# Shaping a minibinder against a bacterial polyketide cyclase

Our target was a bacterial polyketide cyclase.

Target sequence: MNDIISANKAIVRDFLETAINQGNFDGAAIHFGPRYVQHNPMIGDGVEGIRKHLSELRRQFPELKAEVKRIAADGDLVVAHVHARRSPADPGLAIVDIFRLEDGKLVEHWEVRQSVPDAAVHGNGMF

Starting binder: RPLTRAERERKLARIRAYLERQLEASESLSPEEKEVLREVFGRVEAQALEAPSEELMEVVQELDEILWKPGEPLDEGLRGWAERAREVLRRSQ

Computed backbone of the complex, before any changes:
């Protein structure tokens, strides 16, 4: 029960680190289940859809980084709050990635995004 | 929330670099379309440094967001952005 939740969170962290920060999609692809359902309208369905998307982003932005700021789980869902930057100087995006896992494998994905502003009405930062 | 001139300058320089990478790489944008995009961005940049407005800075922010898009959606976004940016520039004069 709690071991599965902890394992699922670790899988999502490892997927994001390997696929995005290391640019190693093949190494990250061990985490996919027999199917992968995509709900981001800008990303093609299935494993090949996310492979193409990340490959294009990494080509455009070789310094692309995703930093997991916090991560939570409820049942078979993992929710990761991520700071993505195209380069060290980029304020970037705040992304919430939502993954569903089956048997320790990634099978479904949703996401929402918000641009990180250069200035805010408070001093707490966005993260 | 108004950015300082220095903040606007850094933001515009970063966005210019991203735009130029896409213009260099794009096969779907014609040479004429690339020239238009460079010209329109140059006008937006100049006005955003010298006489920013909330509307103009929203145009700048929209471009930055478009530059996260992959492939053909990116190039279509740039075309739409250029049309909208010209309209905002016209109203600013």
């Amino acid at each position: 029960m709690n071991d599965i939740i902890s394992a699922n969170k670790a899988i999502v962290r490892d997927f994001l680190e390997t696929a995005i920060n290391q640019g190693n999609f093949d190494g990250a692809a061990i985490h996919f289940g027999p199917r992968y359902v995509q709900h981001n309208p800008m990303i093609g369905d299935g494993v090949e859809g996310i492979r193409k998307h990340l490959s294009e982003l990494r080509r455009q932005f070789p310094e692309l980084k995703a930093e997991v700021k916090r991560i939570a789980a409820d049942g078979d869902l993992v929710v990761a709050h991520v700071h993505a930057r195209r380069s060290p100087a980029d304020p970037g995006l705040a992304i919430v990635d939502i993954f569903r896992l089956e048997d320790g494998k990634l099978v479904e994905h949703w996401e929402v995004r918000q641009s990180v502003p250069d200035a805010a009405v408070h001093g707490n930062g966005m993260f | 929330r108004p950015l300082t001139r220095a903040e606007r300058e850094r933001k515009l320089a970063r966005i210019r670099a991203y735009l130029e990478r896409q213009l260099e790489a794009s096969e779907s944008l014609s040479p004429e379309e690339k020239e238009v995009l460079r010209e329109v961005f140059g006008r937006v940049e100049a006005q955003a440094l010298e006489a920013p407005s909330e509307e103009l800075m929203e145009v700048v922010q929209e471009l930055d967001e478009i530059l996260w898009k992959p492939g053909e959606p990116l190039d279509e976004g740039l075309r739409g952005w250029a049309e909208r940016a010209r309209e905002v520039l016209r109203r600013s004069q």

All structures here were computed, and every binding outcome is a prediction drawn from them rather than a measurement.

## Helix 3 and the loop that follows

We began with D64N/E65R. The binder's D64 made a salt bridge and a backbone hydrogen bond with target R86, while E65 hydrogen-bonded to target S115. Predicted affinity worsened sharply. No reliable binding pose emerged, perhaps because the pair removed a salt bridge and added positive charge in the same region.

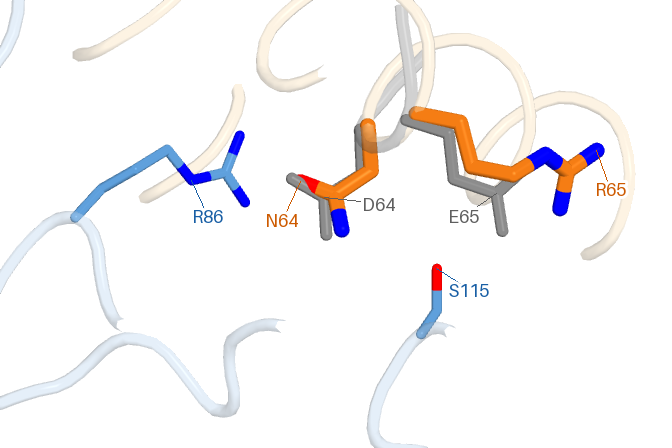
D64N/E65R laid onto the earlier design's pose, with old side chains gray, new ones orange, and target R86 and S115 blue. These views use one predicted model apiece and draw its polar contacts as dashes; the text follows the consensus of the predictions, so the two can differ.

Next came D64E/L74K, changing that same partner of target R86 and a leucine that grazed target Q60. Together, these appeared to strongly disfavor binding in the prediction. Again the pose was uncertain. Glutamate keeps the charge but reaches farther, so geometry may have mattered, though L74K could equally have been responsible.

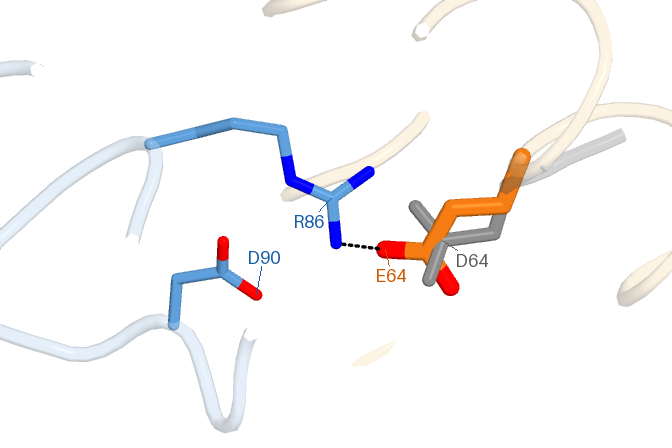
D64E beside target R86 and D90.

Now consider W68L/P70H. The tryptophan lay against target L64, A84, R85, R86, G92 and L93, and the proline against target H53 and E56. Modelled engagement fell far below the baseline, our best design so far. The binder could not be placed with confidence. Leucine probably could not cover the surface that the broad indole ring had occupied.

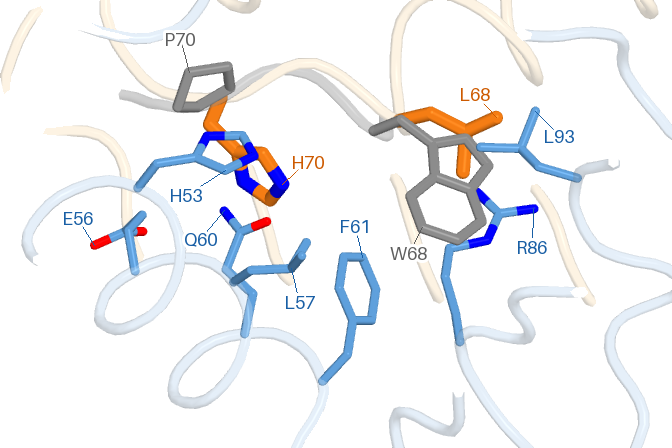
W68L/P70H among target H53, E56, L57, F61, R86 and L93.

E65N/L67W/W68D/K69L replaced that tryptophan, the hydrogen-bond partner of target S115, and two light contacts: L67 with target F61 and R86, and K69 with target Q60. Computed affinity dropped steeply, and no dependable pose remained. Putting aspartate against a largely nonpolar patch was a plausible cause, although four changes came at once.

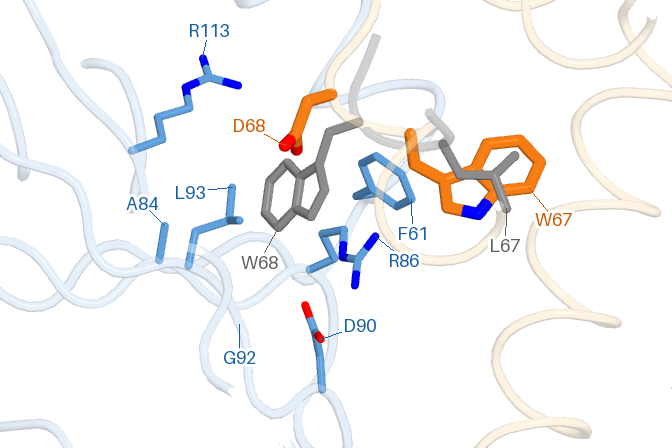
W68D and L67W near target F61, A84, R86 and L93.

## The edges around target Q60 and M42

In Q22Y/L67F, both original residues were peripheral: Q22 brushed target Q60, and L67 brushed target F61 and R86. As a pair, the changes were predicted to favor binding, and this became the baseline.

Y22 still only brushed Q60, while F67 added light contact with target L57 and Q60. Binder R14 shifted from target P91 to A89, and binder Q61 lost its hydrogen bond to target S115. The rings may have filled the edge better, but the contacts offered no clear explanation.

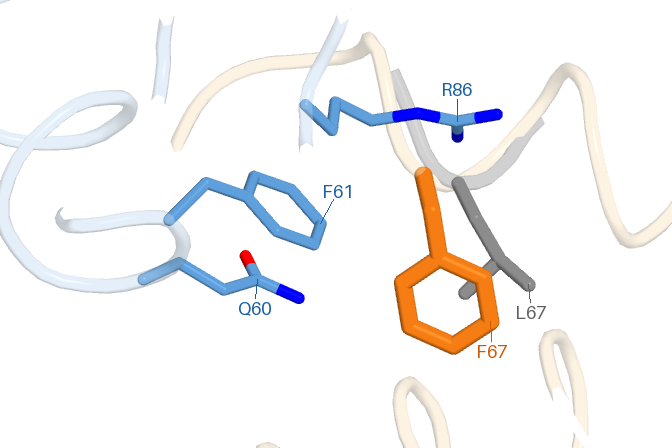
L67F near target Q60, F61 and R86.

The next variant was E24A/I66A/K69Q/R86A, that last arginine being the binder's own. Only K69 had touched the target, lightly, at M42. Modelled engagement rose above the baseline, and all four changes were carried forward. Q69 now packed against M42, while the alanines made no steady contact. A neutral side chain may have suited methionine better, though the alanines could have helped indirectly.

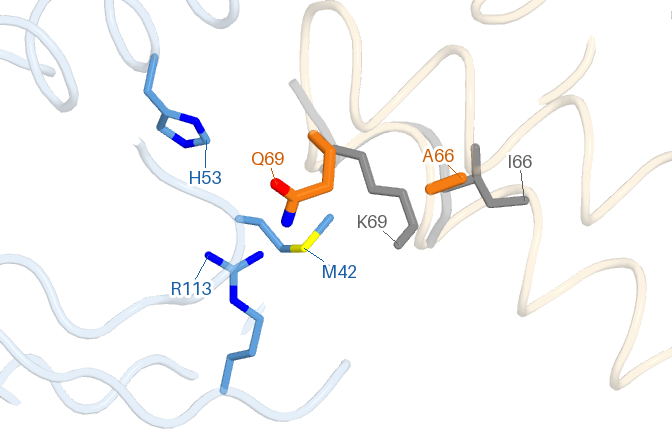
K69Q and I66A with target M42, H53 and R113.

R21Y/W68M changed an arginine then resting on target P62, along with the tryptophan spanning the patch around target A84 and L93. Predicted affinity worsened greatly, with no trustworthy pose. Methionine is hydrophobic but lacks a flat ring. As with leucine and aspartate, losing the indole was the likely problem, though it was never tested alone.

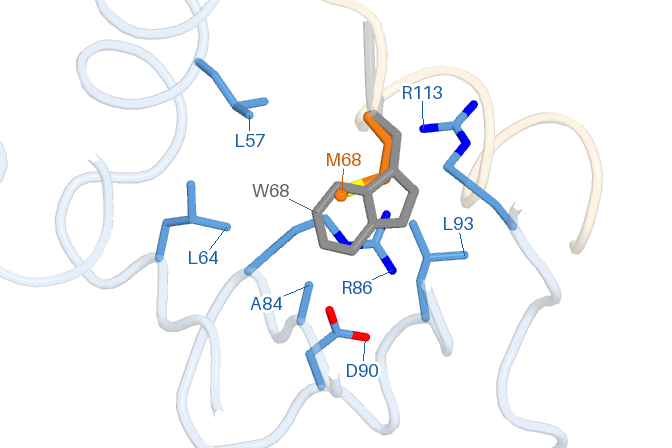
W68M near target L64, A84, R86 and L93.

Y22H/F67L revisited the two edge rings, Y22 grazing target Q60 and F67 grazing target L57, F61 and R86. This pair appeared binding-neutral in the model, so the baseline stood. H22 still grazed Q60, and L67 lost L57. Meanwhile, binder Y18 and R21 gained contacts with Q60, and E65 packed on target S115. Those adjustments may have compensated; neither original ring seemed indispensable.

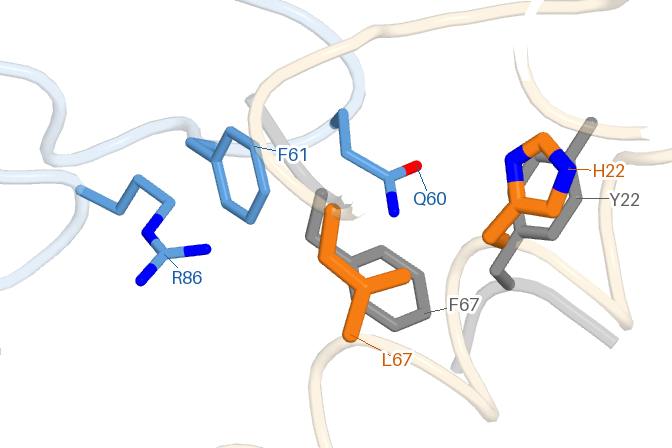
F67L/Y22H beside target Q60, F61 and R86.

## The loop against target H53, and helix 1

Then came Y22L/P70K. Y22 had its light touch on target Q60, and P70 sat against target H53, E56 and L57. Computed engagement was greatly reduced relative to the baseline. L22 made no steady contact. K70 hydrogen-bonded to H53 and packed on H53 and E56, but lost L57. A long, charged side chain may have fitted poorly here despite its hydrogen bond.

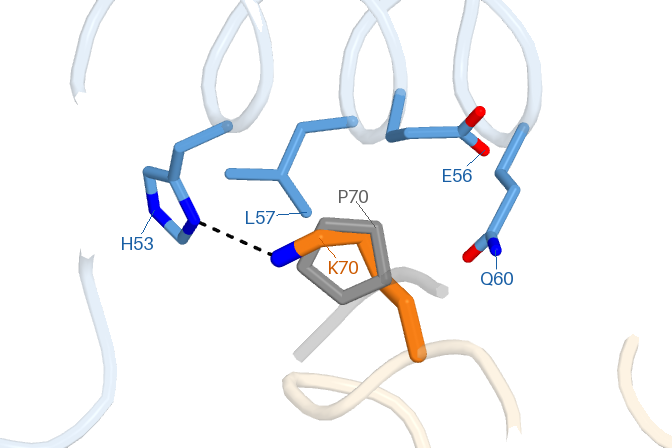
P70K with target H53, E56, L57 and Q60.

R14E/Y18H/R21M/Q69L altered four contacts. R14 formed a salt bridge with target D90, Y18 packed on target F61 and R86, R21 on target P62, and Q69 on target M42. Predicted affinity fell sharply, and the pose became unreliable. Reversing the charge facing D90 and shrinking the ring at 18 were both reasonable suspects.

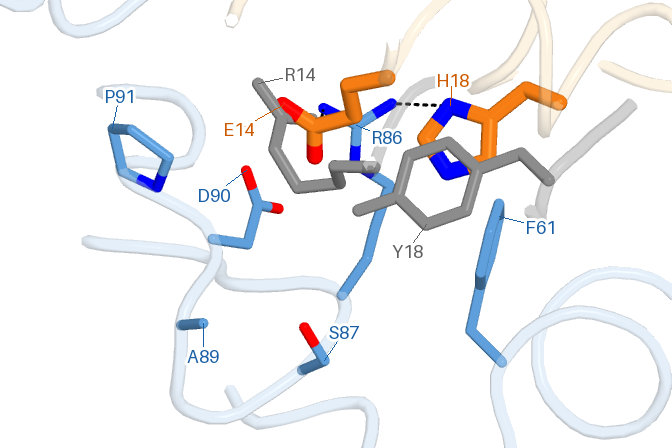
R14E/Y18H near target F61, R86, S87 and D90.

With K11Q/R21A/Q69S/P73V, we changed a salt bridge to target D118, the contact with target P62, and two contacts with target M42, firm from Q69 and faint from P73. Taken together, these were predicted to be binding-neutral and were not kept.

Q11 only grazed D118, A21 lost steady contact, and S69 just reached M42 and target H53. V73, however, packed on M42, possibly making up for the losses. Neither K11 nor R21 seemed essential here.

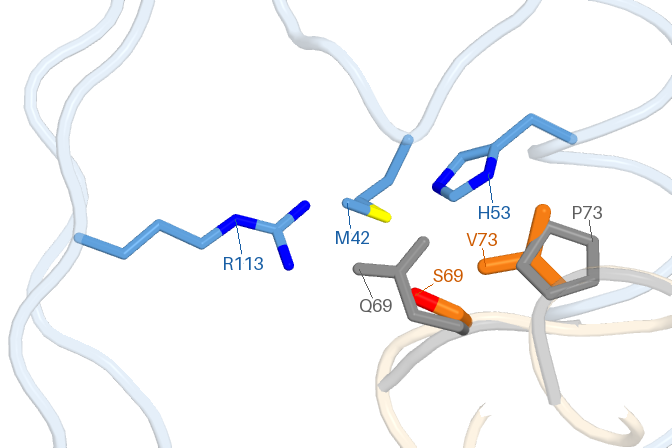
Q69S/P73V around target M42, H53 and R113.

L56V/P70T paired a helix 3 position that had no steady target contact with the proline on target H53, E56 and L57. Modelled engagement improved, giving us a new baseline.

T70 kept all three packing partners and added a hydrogen bond to H53. Backbone hydrogen bonds also appeared between binder G71 and target E56, and between binder Y18 and target Q60. Threonine plausibly combined a compact fit with a useful hydroxyl. V56 made no steady contact, but an indirect contribution remained possible.

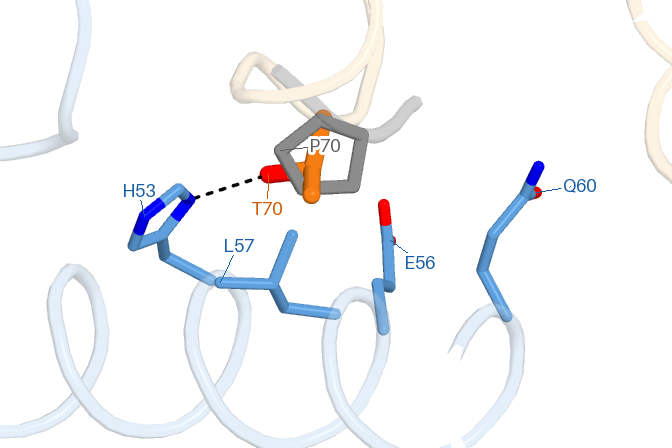
P70T beside target H53, E56, L57 and Q60.

## The polar contacts and their neighbors

K11S/R14E/Y22F/D64N changed the salt-bridge partners of target D118, D90 and R86, respectively K11, R14 and D64, plus the ring near target Q60. Predicted affinity worsened. S11 lost contact, E14 packed only on target A89, and F22 still brushed Q60. N64 retained hydrogen bonds to R86. Losing all three salt bridges probably cost binding, yet a pose survived, so neither R14E nor D64N necessarily abolished it.

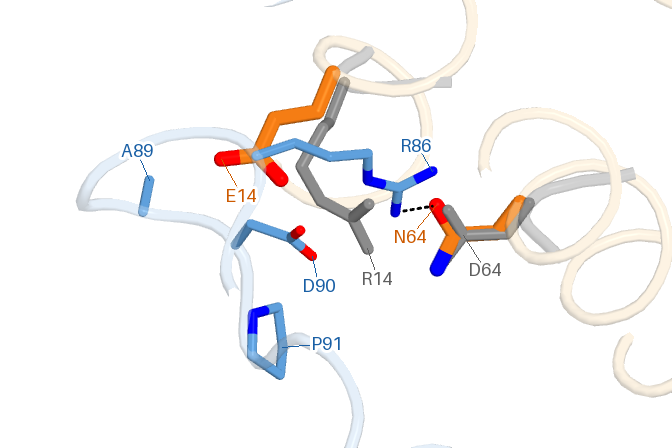
R14E/D64N with target R86, A89, D90 and P91.

Y18F/Y22Q/F67Q/T70A came next. Y18 had contacted target Q60, F61 and R86, the rings at 22 and 67 had lightly touched that same edge, and T70 had hydrogen-bonded to target H53. In the prediction, the combination strongly disfavored binding. No convincing pose was found. Removing two rings and the hydroxyls at 18 and 70 may have weakened too many neighboring contacts at once.

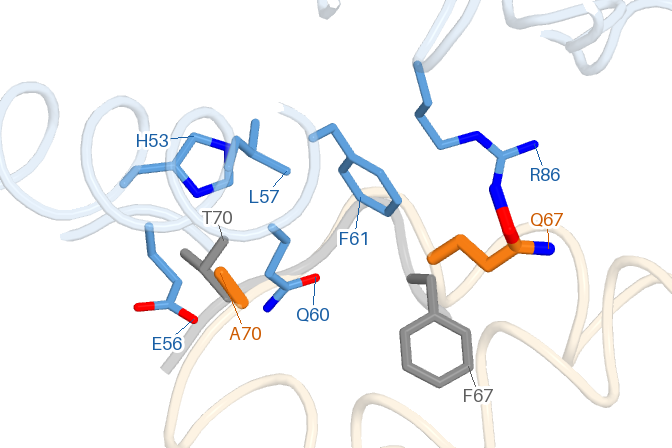
T70A and F67Q near target H53, E56, L57, Q60 and F61.

E65G/T70A replaced the residues hydrogen-bonding to target S115 and H53. Computed engagement was reduced relative to the baseline. G65 made no steady contact, A70 packed only on target E56, and binder K11 lost its packing on target D118. The missing hydrogen bonds offered a likely reason, and glycine may also have loosened helix 3.

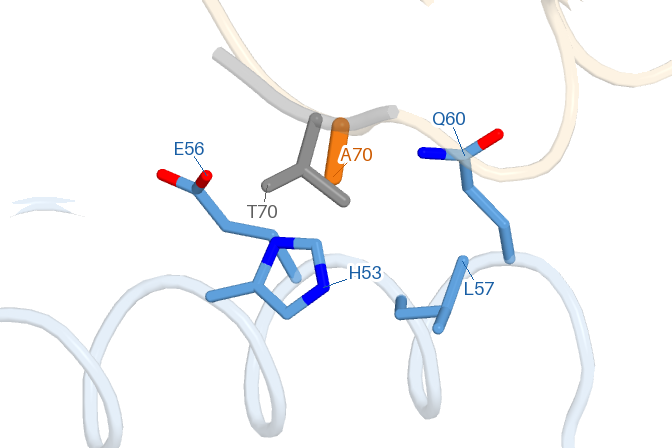
T70A with target H53, E56, L57 and Q60.

In Y22H/E65K, we again changed the light contact with target Q60 and the hydrogen bond to target S115. Predicted affinity declined. H22 still brushed Q60, K65 merely brushed S115, and binder R1 lost contact with target A119. Since Y22H had appeared in a neutral variant earlier, suspicion fell on E65K: lysine cannot accept a hydrogen bond as glutamate can.

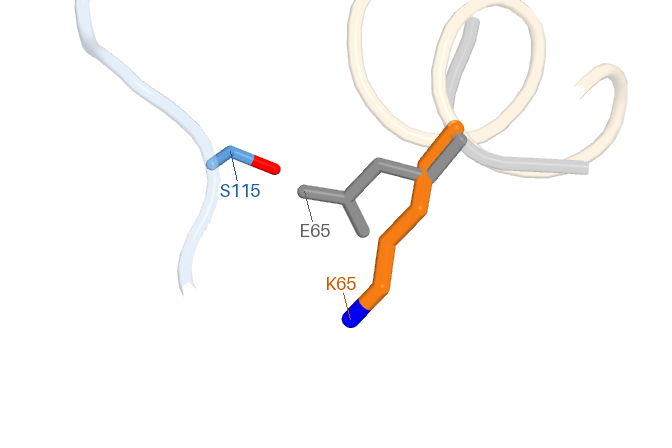
E65K beside target S115.

R14Q/D64Y/E65K/P73F replaced the salt bridges to target D90 and R86, the hydrogen bond to target S115, and a proline now packed on target M42. Together, they were predicted to disfavor binding heavily.

Q14 hydrogen-bonded to target S87. Y64 kept the backbone bond to R86, packed on R86 and target P91, and hydrogen-bonded to D90. K65 grazed S115, and F73 stayed on M42. But binder Y18 lost its bond to target Q60, Q69 left M42, and T70 lost packing on target H53. The new contacts apparently could not offset these losses and the missing charge pairs.

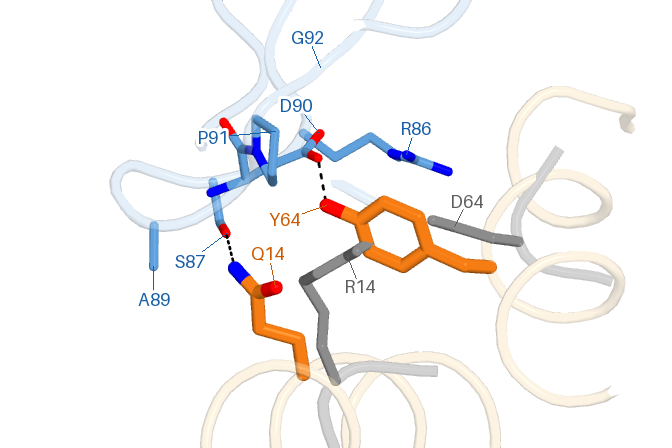
R14Q/D64Y among target R86, S87, D90 and P91.

Y18F/R21K/Y22M/Q61S changed three binder residues around target Q60, with Y18 and R21 hydrogen-bonded to it, and one that grazed target S115. Modelled engagement dropped far below the baseline.

F18 kept its packing on target F61 and R86 but lost the bond to Q60. K21 preserved arginine's contacts, M22 packed on Q60 and F61, and S61 made no steady contact. Binder T70 also lost packing on target H53. The tyrosine hydroxyl may have mattered, although these modest shifts did not fully explain so large a drop.

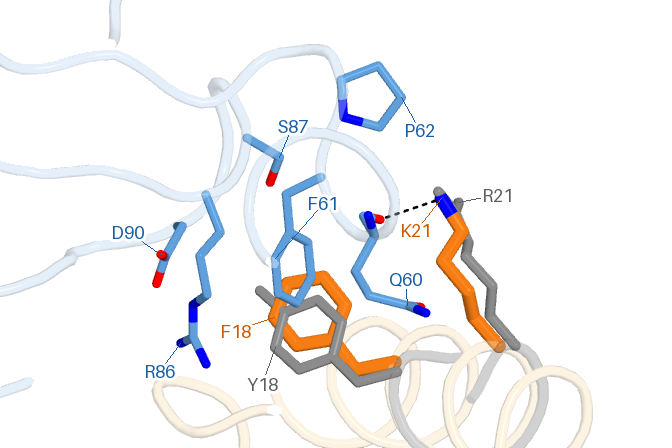
Y18F/R21K near target Q60, F61, P62 and R86.

## The interface as a whole

The best design carried Q22Y/E24A/L56V/I66A/L67F/K69Q/P70T/R86A. It was predicted to bind far better than the start, with a confidently modelled interface.

Final binder: RPLTRAERERKLARIRAYLERYLAASESLSPEEKEVLREVFGRVEAQALEAPSEEVMEVVQELDEAFWQTGEPLDEGLRGWAERAAEVLRRSQ

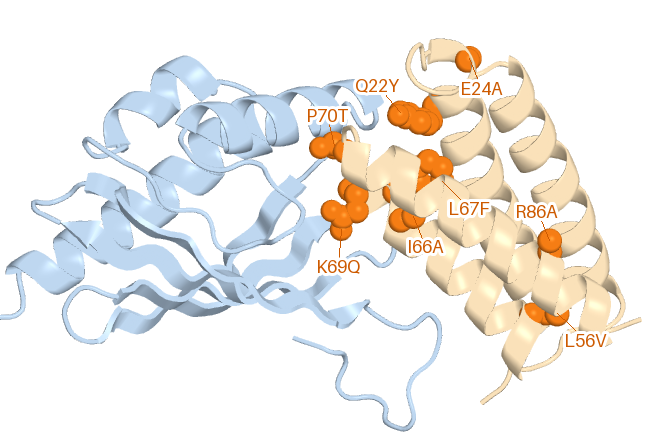
The final complex, with the target pale blue, the binder pale orange, and side chains that differ from the start as orange spheres.

So what did this target want? The predictions favored tryptophan at binder position 68, spread across the patch around target L64, A84 and L93, and tyrosine at 18, against target F61 and R86 and bonded to Q60. They favored aspartate at 64 facing target R86, arginine at 14 facing target D90, and glutamate at 65 for target S115.

In the loop, they favored a compact threonine at 70, bonding to target H53 while packing on E56 and L57. Glutamine at 69 and proline at 73 covered target M42. Binder positions 11, 21, 22 and 67 had some latitude.

The predictions argued against replacing W68 or Y18, putting positive charge at 65, using lysine or alanine at 70, or giving up several salt bridges together. Because every variant combined changes, these preferences remained inferences about the individual positions.